# Redesigning a minibinder against Topoisomerase I damage affected protein 2

The target is Topoisomerase I damage affected protein 2 from Agaricomycetes.

Target sequence: MATTIASGLRSPSTPRSTAPSPRPSAPSPRPTFDAELLKAYMKELLQSTLKSATWPEPRERDKVKAWIKEIGERVKKRMLEIQPQAFKFIVLTQINENAGQGGRADLVCHWEDSDAVAQEVYANDSIICICVAFAVRTI

Starting binder: GPLAKKIRLKVENPTDEDDPDVEVVKVELRADDGRKMRGTMRMDRGRGMELDIQVLNLDEDDEVEIRQ

A model of the two together, with the target as the first chain:
């Protein structure tokens, strides 16, 4: 049983992931809010909550109020998970009947660097939903 | 020093007199340290709209004004 090859591992040594840079040695005393993380969550939330939603008959308008409230509460809860301290949060959720106007809304903001905003829009044939979340740093 | 300890949030849904086929929602946020945000959301007019605003970590001195 003479195996011609003791095959060594051909993989190169681990790629030199030059160690990920250490975190900066001067941590900011000011907390930040990860708006990109929130935006990704909002996108999934709007889609999962509203994918079968239709604008209801007038007697059933409480359905829209319930969707809006659920969206706002879940976004608010997620914002606390992302950053439990040092921010005031505001969540605006709006649902319009889609009457052919498309699913576009324009938000024009003039922020200073210290605050965060996240916006997502969802539309189907029957409704358009806009959700905007603000994180205002308090320290 | 302390930053935005106090905020004023104003949300309005005015009629756009220049374009009656457009719904407008205006948002204005001011903090007592001078920070300010203004936003305008515009959509073609639909037959109905619902809006909800939720706020967390408010102090008693914060002001929230909503007009629909």
């Amino acid at each position: 049983m003479a195996t011609t090859i003791a095959s060594g591992l051909r993989s190169p040594s681990t790629p030199r992931s030059t160690a990920p840079s250490p975190r900066p040695s001067a941590p900011s005393p000011r907390p930040t809010f990860d708006a990109e993380l929130l935006k990704a969550y909002m996108k999934e939330l709007l889609q999962s909550t509203l994918k079968s939603a239709t604008w209801p008959e007038p007697r059933e308008r409480d359905k829209v109020k319930a969707w809006i409230k659920e969206i706002g509460e879940r976004v608010k809860k997620r914002m606390l998970e992302i950053q439990p301290q040092a921010f005031k949060f505001i969540v605006l959720t709006q649902i319009n009947e889609n009457a052919g106007q498309g699913g576009r809304a324009d938000l024009v903001c003039h922020w200073e660097d210290s605050d965060a905003v996240a916006q997502e829009v969802y539309a189907n044939d029957s409704i358009i939903c806009i959700c905007v979340a603000f994180a205002v740093r308090t320290i | 020093g302390p930053l935005a300890k106090k905020i004023r949030l104003k949300v309005e849904n005015p009629t756009d007199e220049d374009d009656p086929d457009v719904e407008v929602v205006k948002v204005e946020l001011r903090a007592d340290d001078g920070r300010k945000m203004r936003g305008t959301m515009r959509m073609d007019r639909g037959r109905g709209m619902e809006l909800d605003i939720q706020v967390l970590n408010l102090d008693e001195d914060d002001e929230v004004e909503i007009r629909q």

Every structure here, and every judgment of whether a change helps, harms or preserves binding, is computed rather than measured.

## L9K + V25Y

In the starting binder, our first template, Leu9 on strand 1 rests against target Ile90, while Val25 on strand 2 grazes target Gln94. The prediction flags L9K + V25Y for a possible affinity loss.

No reliable pose emerges, so there are no new contacts to inspect. A charge beside Ile90 could be costly, but so could the tyrosine's bulk.

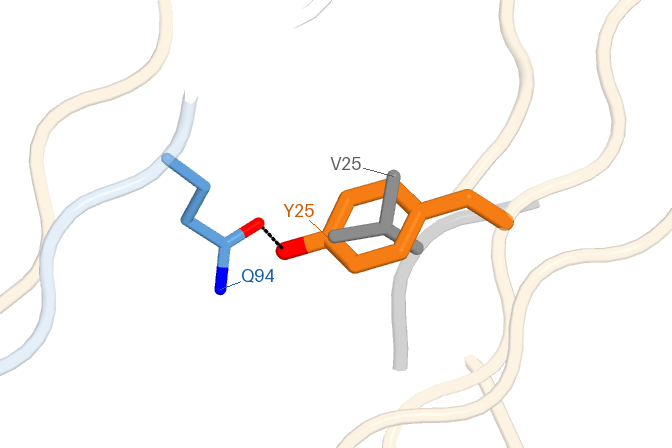
V25Y beside target Gln94, with the old side chain gray, the new one orange and the target blue. Each close-up shows one of several predicted models, with close polar atoms joined by dashes; the text follows the consensus of the predictions, so the two can differ.

## K5V + M49L + D52Q + D62Q

Binder loop residues Lys5 and Asp62 hold target Lys88 through a backbone hydrogen bond and a salt bridge, respectively. Met49, also in a loop, lies on target Gln94 and Asn96, and Asp52 on strand 4 meets target Ile68 and Thr93. After these changes, the binder is predicted to hold on more loosely than the template does.

The pose is again uncertain. Removing the charge that pairs with Lys88 is one plausible cause.

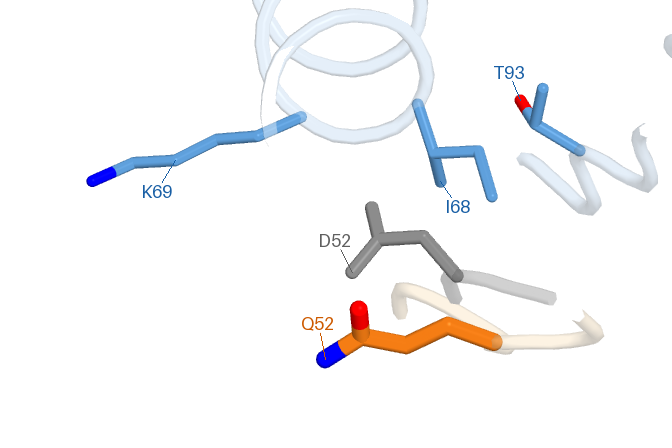
D52Q with target Ile68, Lys69 and Thr93.

## V27I + L56Q

Val27 on strand 2 touches target Leu92 and Phe134. Leu56 on strand 4 lies against target Lys76, Leu80 and Phe89, pairing with the Phe89 backbone. Owing to V27I + L56Q, the modelled complex strengthens, and this design becomes the template.

Both residues keep their partners. Binder Arg47 gains a salt bridge to target Glu97, while binder Asp59 loses its bridge to Lys88. Isoleucine may fill the hydrophobic patch better, or glutamine may suit the neighborhood of Lys76.

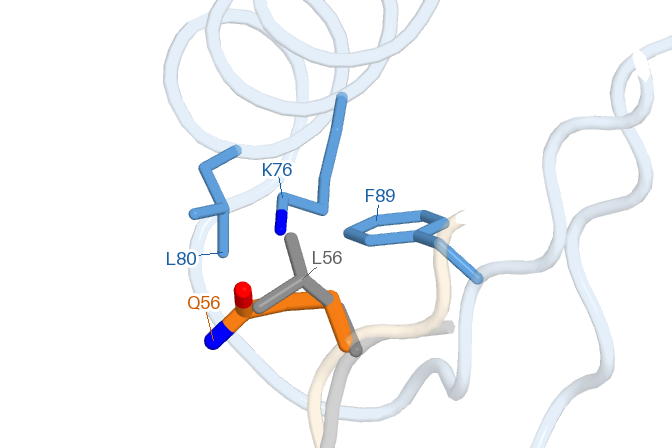
L56Q with target Lys76, Leu80 and Phe89.

## E50D

Binder loop residue Glu50 forms a salt bridge with target Arg61, leans on Val64 and Lys65 in the same helix, and pairs with the backbone of target Ile95. As a variant of the template, E50D is a weaker predicted binder.

Aspartate keeps the salt bridge but gives up the packing and backbone bond. In this pose, reach seems to matter as well as charge.

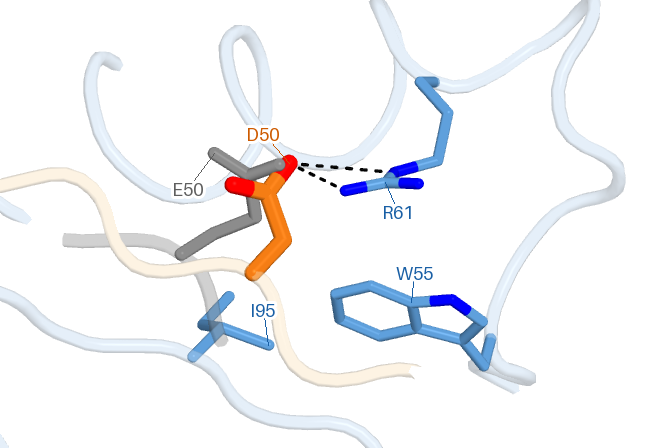
E50D with target Trp55, Arg61 and Ile95, the old binder laid onto the new pose.

## R45K + Q56Y

Arg45, in a binder loop, brushes target Gln101, and Gln56 sits against target Lys76, Leu80 and Phe89. With R45K + Q56Y, the binder is expected to hold the target less firmly.

Lys45 finds no lasting partner. Tyr56 keeps the backbone bond but trades Leu80 for target Val91, and binder Val11 leaves target Leu92. Accommodating the ring may disturb the surrounding fit, though its effect is not isolated.

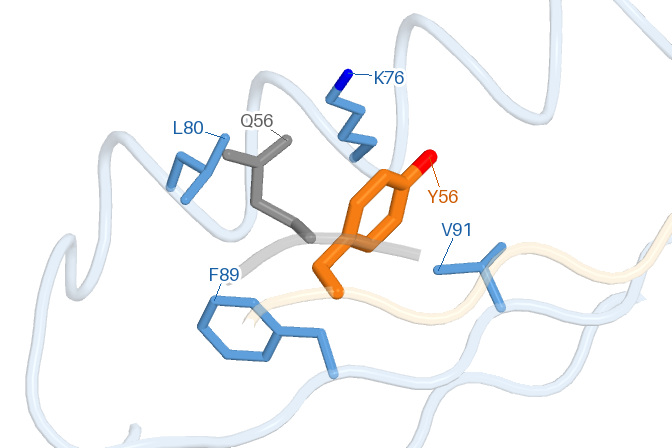
Q56Y with target Lys76, Leu80, Phe89 and Val91.

## D44R

Asp44 on strand 3 touches target Gln101 and makes a backbone hydrogen bond with it. The calculation flags D44R for a possible affinity gain, and the change joins the template.

Arg44 lies against target Ala99 without forming a salt bridge. Further along, binder Lys36 and Arg38 gain backbone bonds to target His110 and Val108, and binder Leu3 reaches target Thr138. The benefit may therefore be indirect, through better strand pairing.

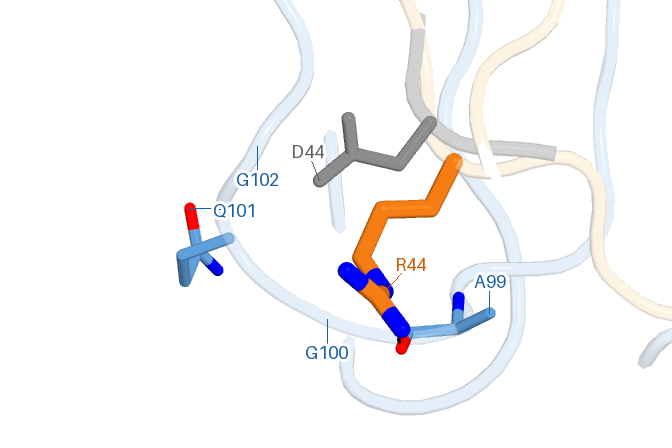
D44R with target Ala99, Gly100, Gln101 and Gly102.

## D52Y + Q54H + Q56T + L58S

Along strand 4, Asp52, Gln54 and Gln56 pair with the backbones of target Thr93, Val91 and Phe89, their side chains facing the target helix. Leu58, in the following loop, touches target Lys88. After these changes, the modelled binder holds on more tightly than the template does, and replaces it.

The pose shifts, and the strand register slips by two residues: Tyr52, His54, Thr56 and Ser58 now pair with target Ile95, Thr93, Val91 and Phe89. The tyrosine settles among target Trp55, Arg61, Val64 and Lys65, and binder Met41 gains target Leu107, although the Lys36 backbone bond goes. Aromatic packing plausibly favors the new register, but the credit belongs to the whole set.

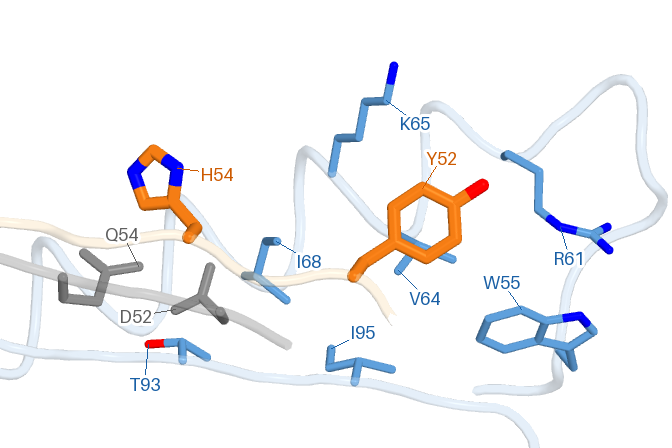
D52Y and Q54H with target Trp55, Arg61, Val64, Lys65 and Ile68, the old binder laid onto the new pose.

## S58E

Binder Ser58 touches target Lys76 and Phe89, bonding to the Phe89 backbone through both its main chain and its hydroxyl. Owing to S58E, the complex is predicted to weaken.

Glutamate retains a hydrogen bond to that backbone but loses the main-chain pairing and the packing. A small polar residue probably tucks in better at this strand end.

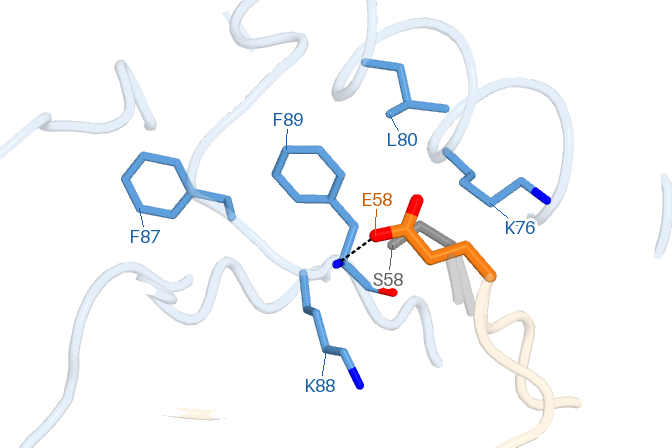
S58E with target Lys76, Leu80, Phe87, Lys88 and Phe89.

## A4L + M37S

Ala4, in the binder's N-terminal loop, makes a backbone hydrogen bond to target Lys88. Met37 on strand 3 nestles among target Cys109, Trp111 and Phe134. With A4L + M37S, the binder holds the target far less firmly in the prediction.

Leu4 has no stable contact. Ser37 bonds to the target His110 backbone and still touches Trp111, but leaves Cys109 and Phe134. Vacating that hydrophobic patch is a likely cost, with the lost Lys88 bond perhaps adding to it.

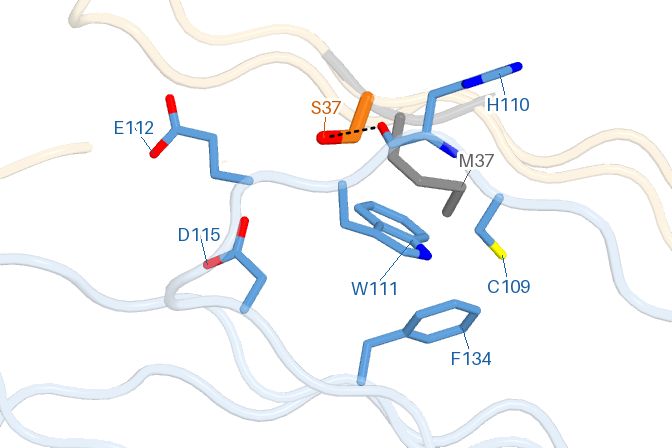
M37S with target Cys109, His110, Trp111 and Phe134.

## L3F + R45I + E50H + I53E

In the binder's loops, Leu3 touches target Thr138 and Ile139, Arg45 skims target Gln101, and Glu50 meets target Trp55 and Arg61. Ile53 on strand 4 covers target Leu92 and Gln94. This variant of the template is computed to be a much weaker binder.

Phe3 keeps only Thr138, Ile45 finds target Asn96, and His50 stays on Trp55 without the Arg61 salt bridge. Glu53 hydrogen-bonds to Gln94 but abandons Leu92, as does binder Val11. Both the broken ion pair and the uncovered leucine could contribute.

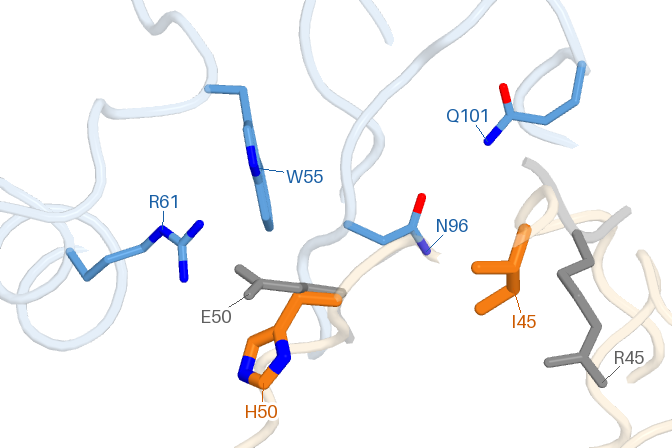
E50H and R45I with target Trp55, Arg61, Asn96 and Gln101.

## A4V + P14Y

Binder Ala4 has its backbone bond to target Lys88, whereas Pro14 on strand 1 has no regular target partner. A4V + P14Y is flagged for a predicted affinity gain and becomes the template.

Val4 rests on target Thr138 and pairs with its backbone, which fits valine's preference for extended conformations. Tyr14 makes no lasting contact, so valine is the easier explanation, though an effect of tyrosine on the binder's fold remains possible.

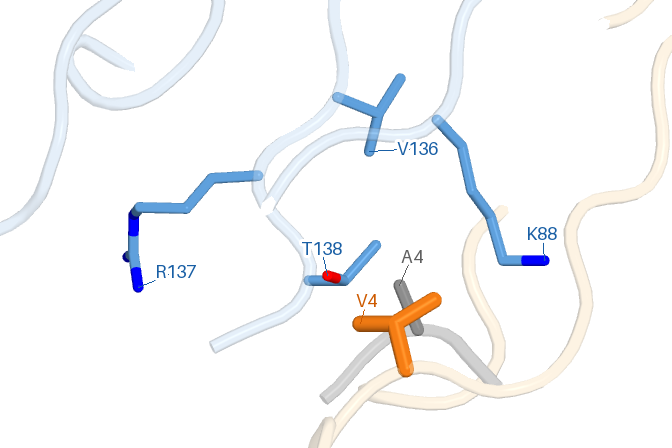
A4V with target Lys88, Val136, Arg137 and Thr138.

## K36H + L51D

Lys36 on strand 3 now only grazes target His110, while binder loop residue Leu51 lies across target Gln94 and Asn96. After K36H + L51D, the binder is expected to hold on far more loosely than the template does.

His36 has no settled partner, and Asp51 scarcely reaches Asn96. Even polar target residues offer surfaces for packing, and a short carboxylate that is costly to desolvate probably uses them poorly.

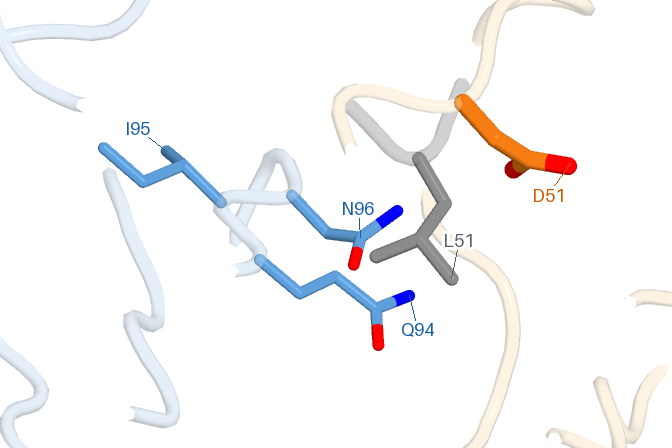
L51D with target Gln94, Ile95 and Asn96.

## R38E + M43V

On strand 3, Arg38 lightly contacts target Val108, Cys109 and His110, and Met43 sits on target Ala105 and Ile130. Owing to R38E + M43V, the computed complex weakens.

Glu38 gains a backbone bond to His110, while Val43 keeps Ile130 but loses Ala105. Either the charge reversal or the reduced packing could be responsible.

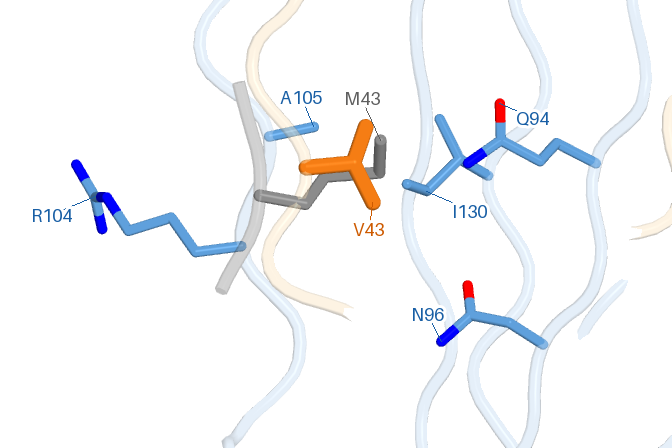
M43V with target Gln94, Asn96, Arg104, Ala105 and Ile130.

## K5R + M41S

Binder Lys5 makes a backbone hydrogen bond to target Lys88, and Met41 on strand 3 reaches among target Ala105, Leu107 and Ile130. With K5R + M41S, the binder's predicted hold is far less firm.

Arg5 preserves the bond, but Ser41 makes only glancing contacts, and binder Ile53 comes off target Leu92. Since K5R is conservative, the missing methionine is the likelier cause.

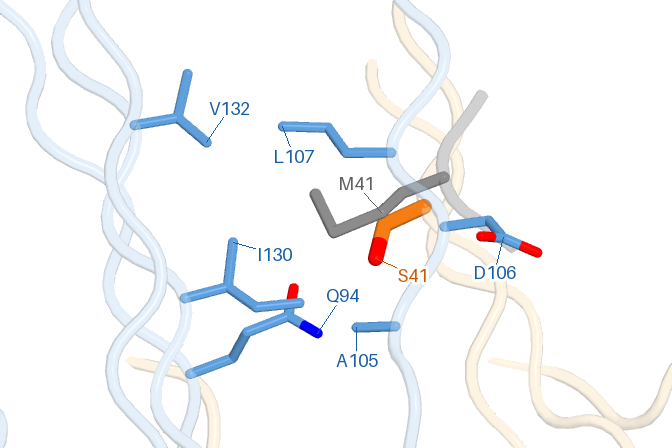
M41S with target Ala105, Asp106, Leu107 and Ile130.

## M43V + R45M

Binder Met43, on target Ala105 and Ile130, now changes together with Arg45, at the edge of target Gln101. As a variant of the template, M43V + R45M is predicted to be about equally effective, and it is not carried forward.

Val43 touches its neighbors only lightly, while Met45 takes over target Asn96 from binder Met49. Either valine is tolerated, pointing to R38E in the earlier pair, or Met45 compensates for it.

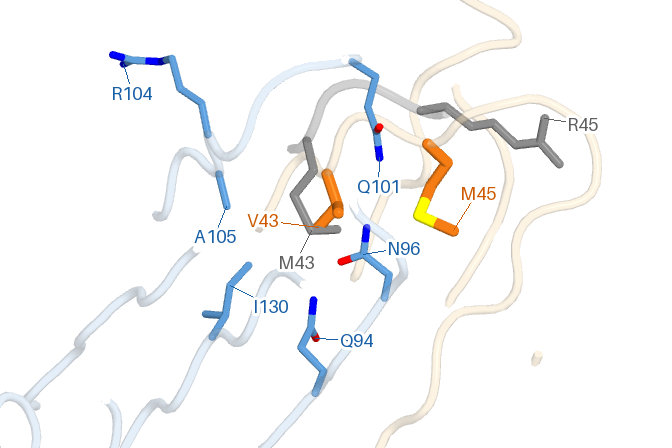
M43V and R45M with target Asn96, Gln101, Ala105 and Ile130.

## I53V

Ile53 on strand 4 lies against target Leu92. The prediction flags I53V for a possible affinity loss, and a large one.

Val53 contacts target Gln94 instead, and binder Met49 slips off target Asn96. Just one methylene has gone, which suggests that reaching Leu92 matters greatly. The design containing I53E lost that contact too.

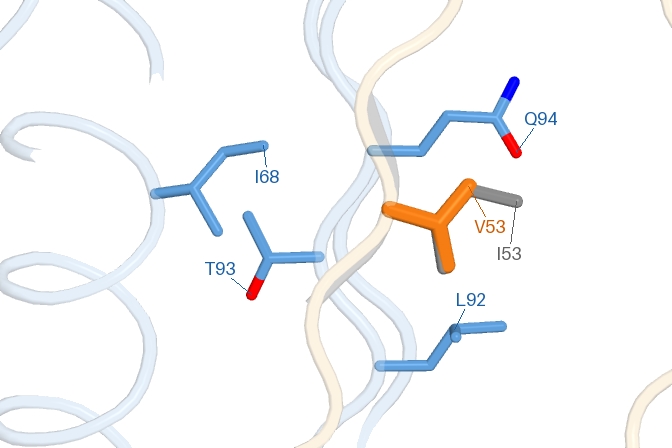
I53V with target Ile68, Leu92, Thr93 and Gln94.

## G39F + R45Y + M49D + H54V

Gly39 on strand 3 skims target Leu107, Val108 and Cys109. In the following loop, Arg45 brushes target Gln101 and Met49 rests on target Asn96, while His54 on strand 4 meets target Ile68 and Thr93. After these changes, the modelled binder holds on more loosely than the template does.

Phe39 reaches target Leu107, Val117 and Phe134, Tyr45 takes up Asn96, Val54 keeps the histidine's contacts, and Asp49 disengages. With so much packing gained, the contacts do not readily explain the result.

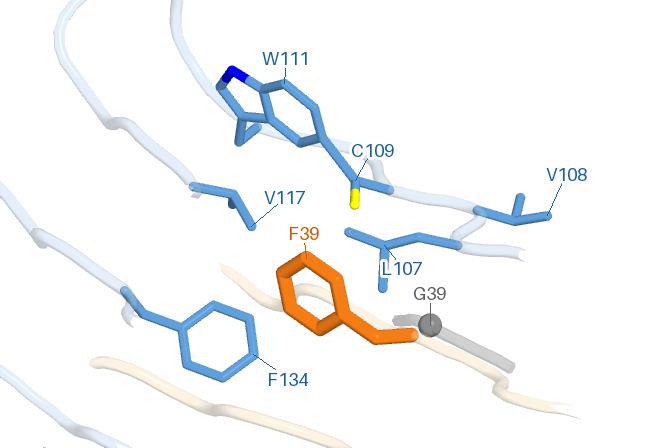
G39F with target Leu107, Val117 and Phe134.

## The resulting binder

The best design is the template established by A4V + P14Y, which also carries V27I + D44R + D52Y + Q54H + L56T + L58S relative to the start. It is predicted to bind far better than the starting binder, with a confidently modelled interface.

Final sequence: GPLVKKIRLKVENYTDEDDPDVEVVKIELRADDGRKMRGTMRMRRGRGMELYIHVTNSDEDDEVEIRQ

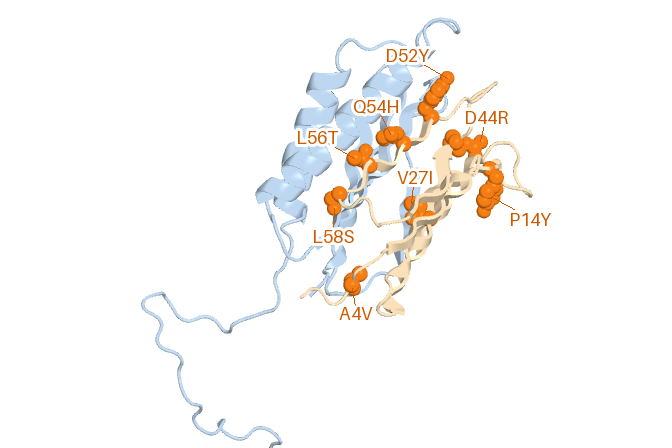
The whole final complex, target pale blue and binder pale orange, with side chains that differ from the start as orange spheres.

## What this target wants

The predictions favor a binder that pairs with two target strands and covers the hydrophobic surface between them. Binder positions 52, 54, 56 and 58 run along target Ile95 to Phe89, while binder Thr40 and Arg42 pair with target Val108 and Asp106. The favored combination has an aromatic residue at 52 against the target helix, a small polar residue at 58, and valine at 4 beside target Thr138. Arginine is preferred to aspartate at 44.

Between the strands, the models favor nonpolar side chains with enough reach: isoleucines at 27 and 53 on target Leu92, methionine at 37 by target Trp111 and Phe134, and methionine at 41 by target Leu107 and Ile130. At the rim, binder Leu51 covers target Gln94 and Asn96, and acidic residues form salt bridges, Glu50 to target Arg61 and Asp59 and Asp62 to target Lys88.

The clearest things to avoid are shortening binder Ile53, placing glutamate at 58 and, at least in the original register, shortening Glu50. Designs with combined changes also argue against serine at 37 or 41 and acids at 51 or 53. Every large predicted loss involves giving up nonpolar packing, and new hydrogen bonds do not rescue those designs.